# Minibinder variants against a Mut7-C RNAse domain-containing protein

The target is a Mut7-C RNAse domain-containing protein from unclassified candidate division Zixibacteria.

Target sequence: MKFICDDNLGKLAKYLRVLGYDTLFKSEIEDSELLRIALSDTRIILSRDSKLKTLKSADKIVLIRFYDPVEQLQQVFRELELKPQKNKSFTRCLDCNTELVEISKERCKQRIPPYVFKTQERFLHCGSCDKIFWAGTHVERLFEKLKRFIPD

Starting minibinder: MTREELEELLEAVYDALMDFFIDHGEGGRGFIEDNEAFLSNFSPEIRKAFRKVAQAKNADEFVDAAEMFIDVLKEELRR

A model of the two together, with the target as the first chain:
Amino acid sequence: MKFICDDNLGKLAKYLRVLGYDTLFKSEIEDSELLRIALSDTRIILSRDSKLKTLKSADKIVLIRFYDPVEQLQQVFRELELKPQKNKSFTRCLDCNTELVEISKERCKQRIPPYVFKTQERFLHCGSCDKIFWAGTHVERLFEKLKRFIPD
Amino acid sequence: MTREELEELLEAVYDALMDFFIDHGEGGRGFIEDNEAFLSNFSPEIRKAFRKVAQAKNADEFVDAAEMFIDVLKEELRR
């Protein structure tokens, strides 16, 4: 399942990427271009713009009703009946949506803060933007928040 | 500090760290301002760890200090 977010949902897009979902974010995108990408790439549109619901592809649009990004994420999971999958987390770069590759912490030691290096075990590299990520306790906390508010 | 206050502080630092990653390194500064007024209520160990976060000079120092602060809070909650 793939998403595209309009220019008001940049943080939501990053949260979805953290959870392993292919999610495009386009700032200042025109509605016609948004629809074209969504249709050609088979993406669900996430938007706060209620006028998009009047279009022919309304079944592929989720109208976001919250301002807080975590509440937005909970809405998406609830409305699309998604469940958080721990094995999909941190499989995508939150900045550029590229698939991440595991890297040994010894190979990236100089790029990791010392306490993080000491205490974290799994590190991930984006080959496109050259950033290092780690799936620490802040990701586990996000999963706990999602599980609490998603109906079974 | 009560257990509830410790849990709220722990949640706040998790949120600050997540905001930092989500907002390209610009998030998390409100955490310092929001909690500085309560610094006298912290135990000496927690106060020391918080000051390391507040004194961070760059992104790497902030992240490192925040992760350390999380572990300090978790240890206090185990007592």

Every structure and outcome here is computed, and none is measured.

## 1. L17D

Binder L17, in helix 1, only grazes target H138. For the L17D variant, predicted binding strength shrinks sharply, and the starting design remains the baseline. The complex cannot be modelled reliably. A likely reason is that aspartate puts a charge, and a poor helix former, where a hydrophobic side chain is needed.

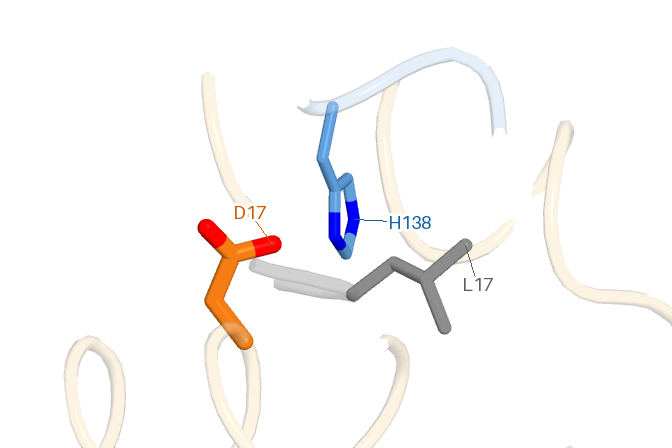
L17D near target H138, with the old side chain gray, the new one orange and target residues blue. Here and below, any dashes link polar atoms that lie close in one sampled model; the description keeps to bonds found in a majority of the models.

## 2. A66I

Binder A66, in helix 4, has no lasting contact with the target. With A66I, the design is predicted to bind far more loosely than the baseline. No dependable binding arrangement emerges. The bulkier, branched side chain may crowd the binder's own helices, though the contacts cannot show this.

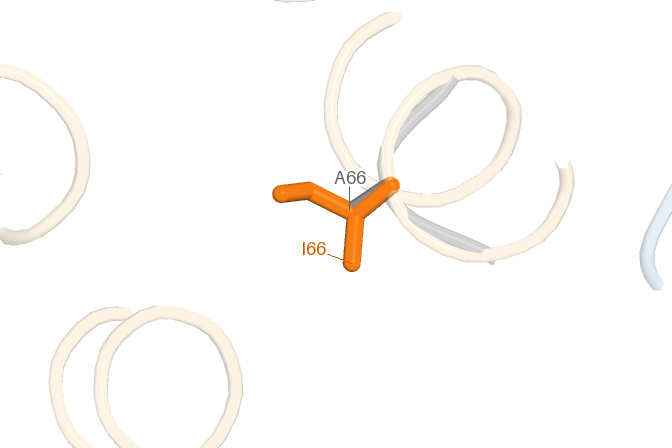
A66I laid onto the earlier design's pose, with no target residue close enough to draw.

## 3. D60W

Binder D60, in helix 4, rests against target P113. D60W is expected to strengthen the complex, and it becomes the baseline. The tryptophan spreads across target R111, I112 and P113, while binder D23 gains a salt bridge to target K11. A broad ring probably covers this largely nonpolar patch better than a small carboxylate does.

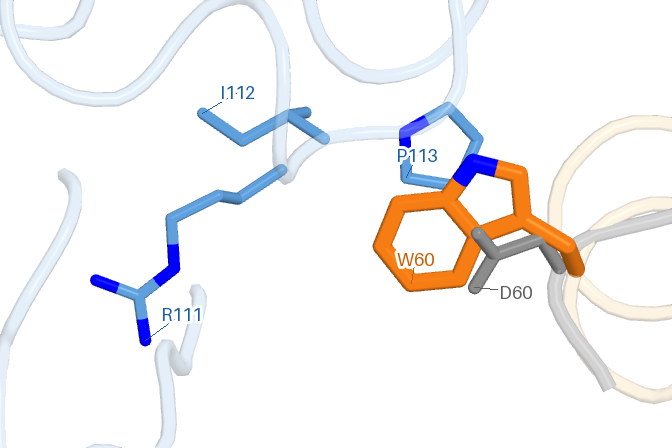
D60W with target R111, I112 and P113.

## 4. E11D/G28Q

Binder E11, in helix 1, forms salt bridges with target R141 and K145, while loop residue G28 makes no regular target contact. Modelled binding after E11D/G28Q moves neither up nor down to any real degree, so the baseline stays.

The shorter D11 reaches only R141, and Q28 finds no partner. Elsewhere, binder D23 leans against target K11, and binder H24 loses its hydrogen bond to target K14. The link from position 11 to K145 appears dispensable here.

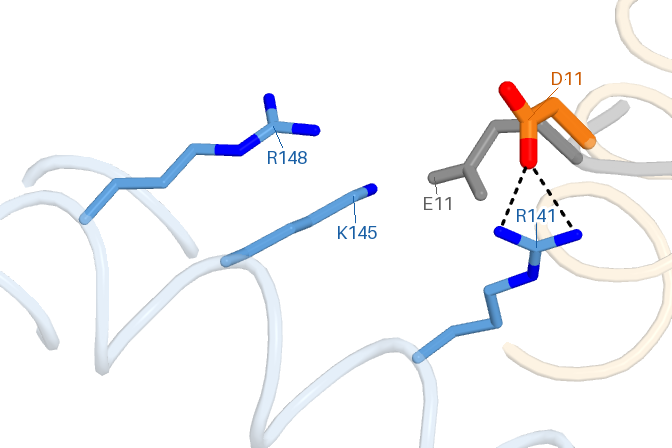
E11D with target R141, K145 and R148.

## 5. D15R/D19W

In binder helix 1, D15 pairs with target K145 and D19 brushes target Y15. D15R/D19W greatly weakens the predicted interaction, leaving the binder's placement uncertain. Arginine would face a positive lysine in place of the salt bridge, and tryptophan may be too large for its spot. Either swap could be responsible.

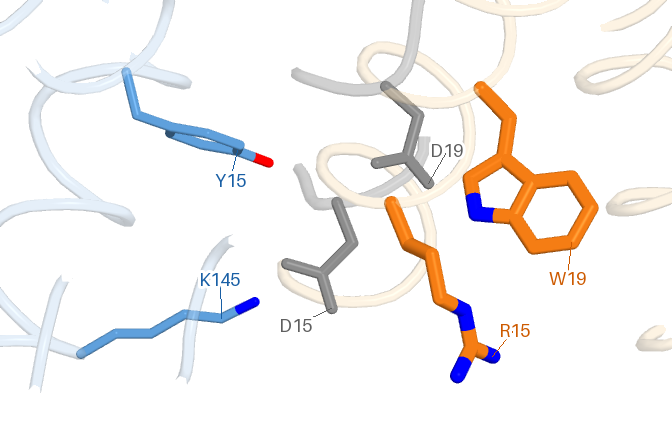
D15R/D19W laid onto the earlier design's pose, with target Y15 and K145.

## 6. E11T

This swap replaces the binder glutamate that bridges to target R141 and K145. Against the baseline, E11T is predicted to be about equivalent, and it is not carried forward. Threonine lies against R141 without any salt bridge. These charge pairs probably add little, as is common when water competes for them.

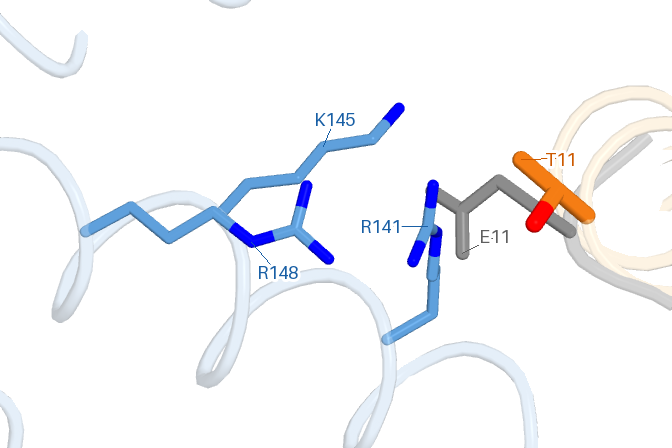
E11T with target R141, K145 and R148.

## 7. E67K/K74R

In binder helix 4, E67 contacts target Y115 and V116 and hydrogen-bonds to W134, while K74 skims target T137. For E67K/K74R, predicted binding holds at about the same strength, and the baseline stands.

K67 keeps the Y115 and V116 contacts but loses the hydrogen bond, and R74 only brushes target T137 and E140. Binder Y14 and L17 settle against target H138, and binder E11 against target R141. Since charge reversal is tolerated, packing may matter more than charge at position 67.

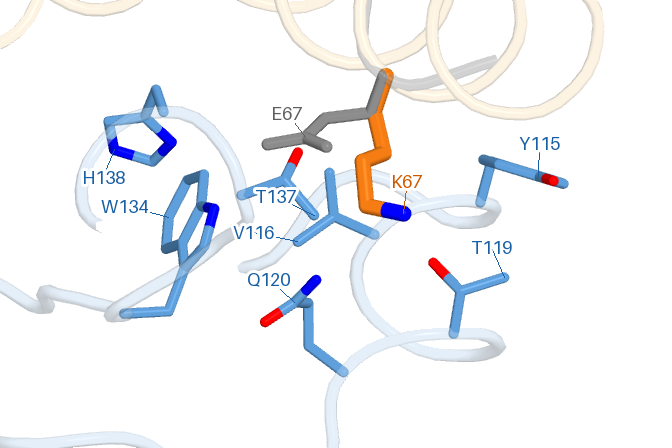
E67K with target Y115, V116, T119, Q120, W134, T137 and H138.

## 8. I22L/D71Y

Binder I22, in helix 1, nestles against target K11, K14 and Y15, with a backbone hydrogen bond to K14. Binder D71, in helix 4, touches and hydrogen-bonds to target Y115. I22L/D71Y is predicted to give a much looser binder than the baseline.

L22 loses K11 but keeps the rest. Y71 still touches Y115 without the hydrogen bond, and binder E67 loses its bond to target W134. A poorer fit in both helices could explain the drop.

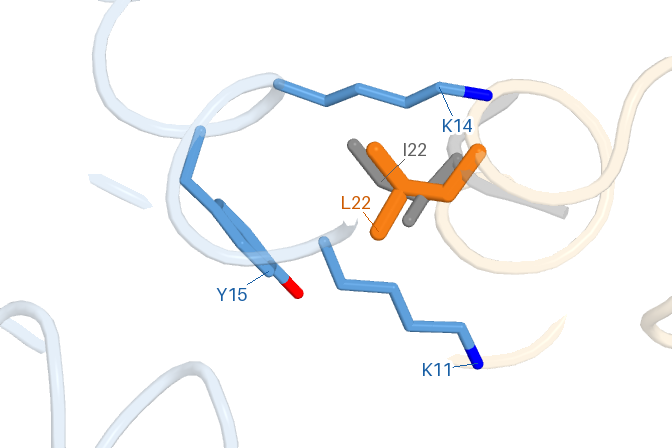
I22L with target K11, K14 and Y15.

## 9. I22L/D23E

Here the swap at binder I22, which sits against target K11, K14 and Y15, is paired with one at loop residue D23, which bridges to K11. I22L/D23E is expected to weaken the complex.

E23 keeps the salt bridge and lies along K11, but L22 again loses that lysine, and binder M18 loses target L142. The recurring loss suggests that isoleucine's shape fits better, although I22L is never tested alone.

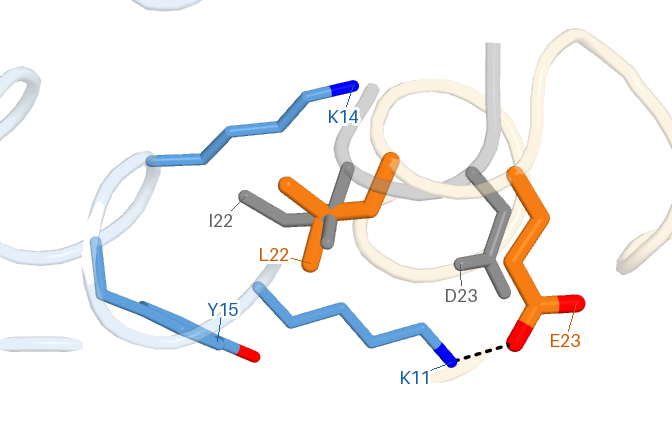
I22L/D23E with target K11, K14 and Y15.

## 10. D15E/E67Y

Binder D15 pairs with target K145, and binder E67 contacts target Y115, V116 and W134. Modelled binding after D15E/E67Y stays roughly level, so neither swap is kept.

E15 preserves the salt bridge. Y67 keeps the old contacts, adding packing against W134 and a hydrogen bond to target H138, which binder L17 now also rests against. Both positions seem to have some freedom, but the extra contacts bring no clear benefit.

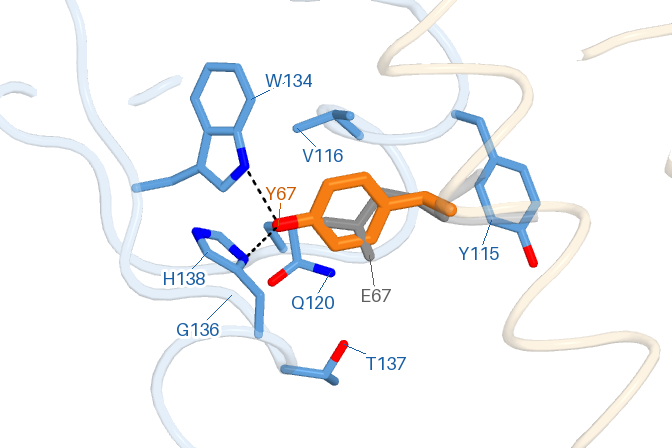
E67Y with target Y115, V116, Q120, W134, G136, T137 and H138.

## 11. L17I/S40E

Binder L17 grazes target H138, and loop residue S40 has no consistent target partner. L17I/S40E strengthens the predicted interaction, and both swaps join D60W in the baseline.

I17 sits firmly against H138, binder F21 gains contact with target F133, and E40 makes no lasting contact. Isoleucine may seat helix 1 more snugly. However, the swaps are not separated, and L17 also meets H138 in variants 7 and 10 without a gain.

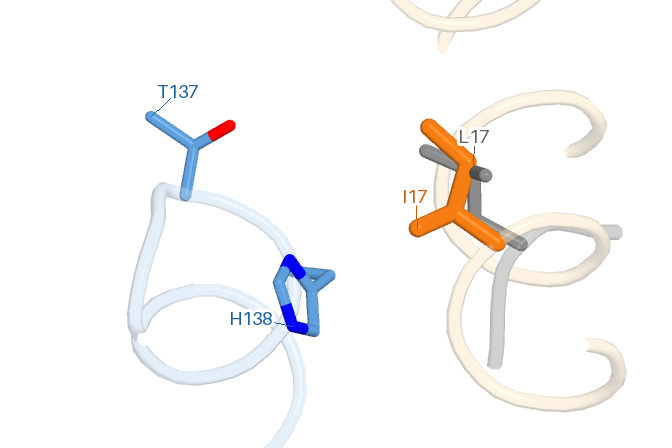
L17I with target T137 and H138.

## 12. E11D/F20Y

In binder helix 1, E11 bridges to target R141 and K145, and F20 lightly touches target W134. E11D/F20Y is predicted to be weaker than the baseline.

D11 holds only R141, Y20 still just skims W134, and binder H24 no longer rests against target D95. Position 11 tolerates swaps on the earlier baseline, so suspicion falls on the added hydroxyl at position 20, though it is not tested alone.

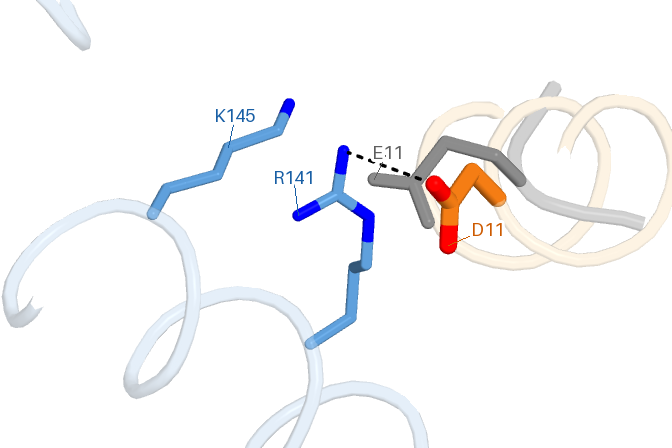
E11D with target R141 and K145.

## 13. D23N/R51E

In the current baseline, neither binder D23 nor R51, in helix 3, holds a persistent target contact. For the D23N/R51E variant, predicted binding strength declines. N23 merely grazes target K11, and E51 has no target partner, so the contacts explain little. Losing a negative charge near the target's lysines is one possibility.

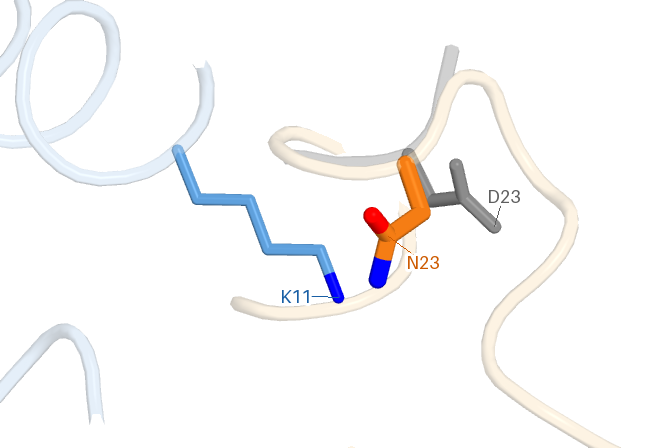
D23N with target K11.

## 14. E36Y

Binder E36 lies in a loop and does not engage the target. With E36Y, the design is predicted to bind more loosely than the baseline. Tyrosine does not engage the target either, and the contacts leave the result unexplained.

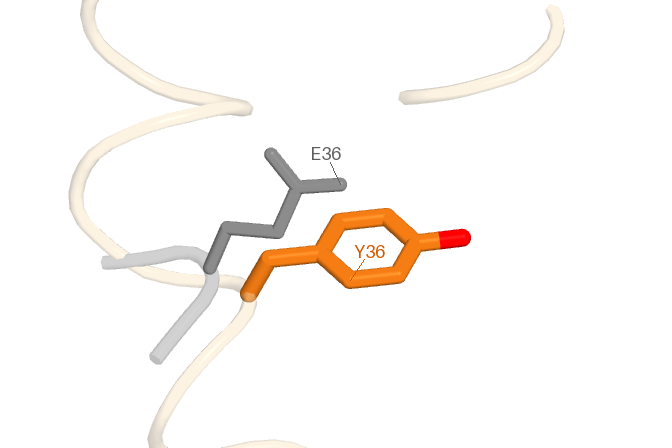
E36Y, with no target residue close enough to draw.

## 15. H24F

Binder H24, in the loop after helix 1, hydrogen-bonds to target K14 and D95 and rests against D95. H24F is expected to weaken the complex severely. Phenylalanine touches both residues but cannot hydrogen-bond to them. It probably shields their charges from water while offering no polar partner in return.

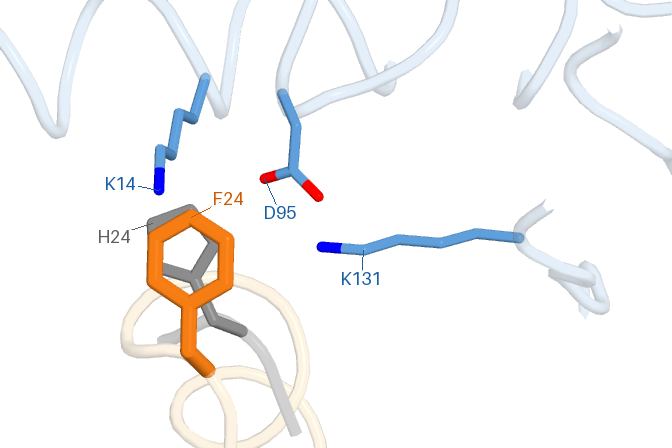
H24F with target K14, D95 and K131.

## 16. Y14W/D19I

In binder helix 1, Y14 lies against target T137 and R141, and D19 brushes target Y15. Modelled binding after Y14W/D19I falls steeply, with no trustworthy arrangement of the complex. Tryptophan may overfill the tyrosine's space. Position 19 may also resist hydrophobic residues, as variant 5 hints, but neither variant isolates it.

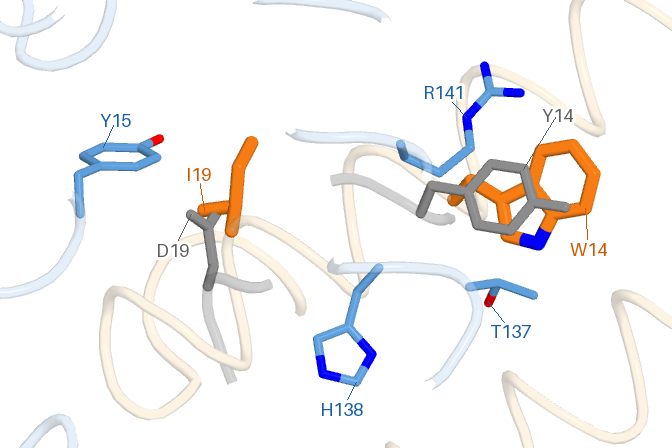
Y14W/D19I with target Y15, T137, H138 and R141.

## 17. F21M

Binder F21, in helix 1, fits against target F133, W134 and H138. F21M greatly weakens the predicted interaction. Methionine keeps H138 and reaches target F90, but loses F133 and W134. A flexible chain likely cannot replace a flat ring in this aromatic cluster.

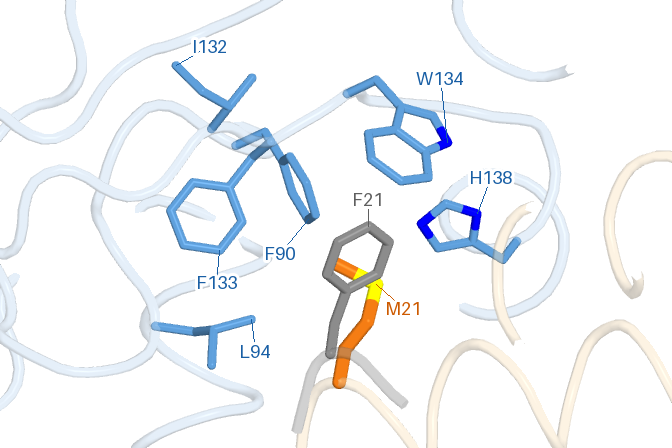
F21M with target F90, L94, I132, F133, W134 and H138.

## What the target wants from a binder

The best design is variant 11, carrying L17I/S40E/D60W. It is predicted to bind far better than the starting design, and its interface is modelled with confidence.

Final sequence: MTREELEELLEAVYDAIMDFFIDHGEGGRGFIEDNEAFLENFSPEIRKAFRKVAQAKNAWEFVDAAEMFIDVLKEELRR

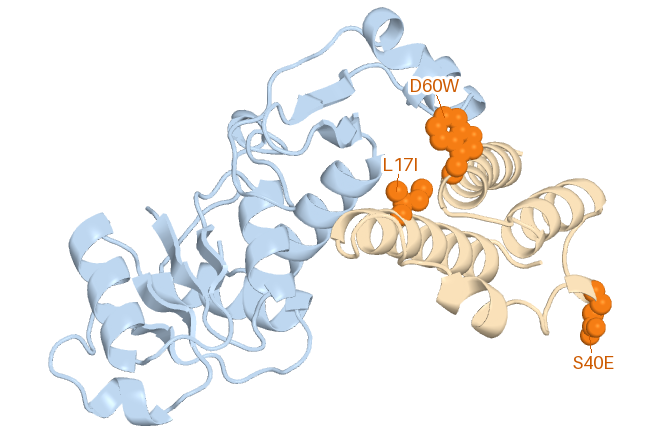
The final complex, with the target pale blue, the binder pale orange and side chains that differ from the start as orange spheres.

The predictions favor a hydrophobic face on binder helix 1: an aromatic ring at 21 against target F133, W134 and H138, isoleucine at 17 against H138, and probably isoleucine at 22 against target K11, K14 and Y15. Binder Y14 and M18 complete this face, though neither is tested alone. At its edges, the predictions favor a hydrogen-bonding residue at 24 for target K14 and D95 and, less certainly, an acid at 15 for target K145.

On helix 4, tryptophan at 60, covering target R111 through P114, is the only swap shown to improve predicted binding by itself. Binder D64, M68 and D71 gather around target Y115, and V63 meets target W134, but their individual importance is unknown. Positions 11 and 67 appear tolerant.

The predictions argue against aspartate at 17, methionine at 21, phenylalanine at 24, isoleucine at 66 and tyrosine at 36. The last two show that positions without target contacts are not necessarily free to change. Paired swaps also counsel caution with hydrophobic residues at 19, tryptophan at 14, arginine at 15 and tyrosine at 20 or 71.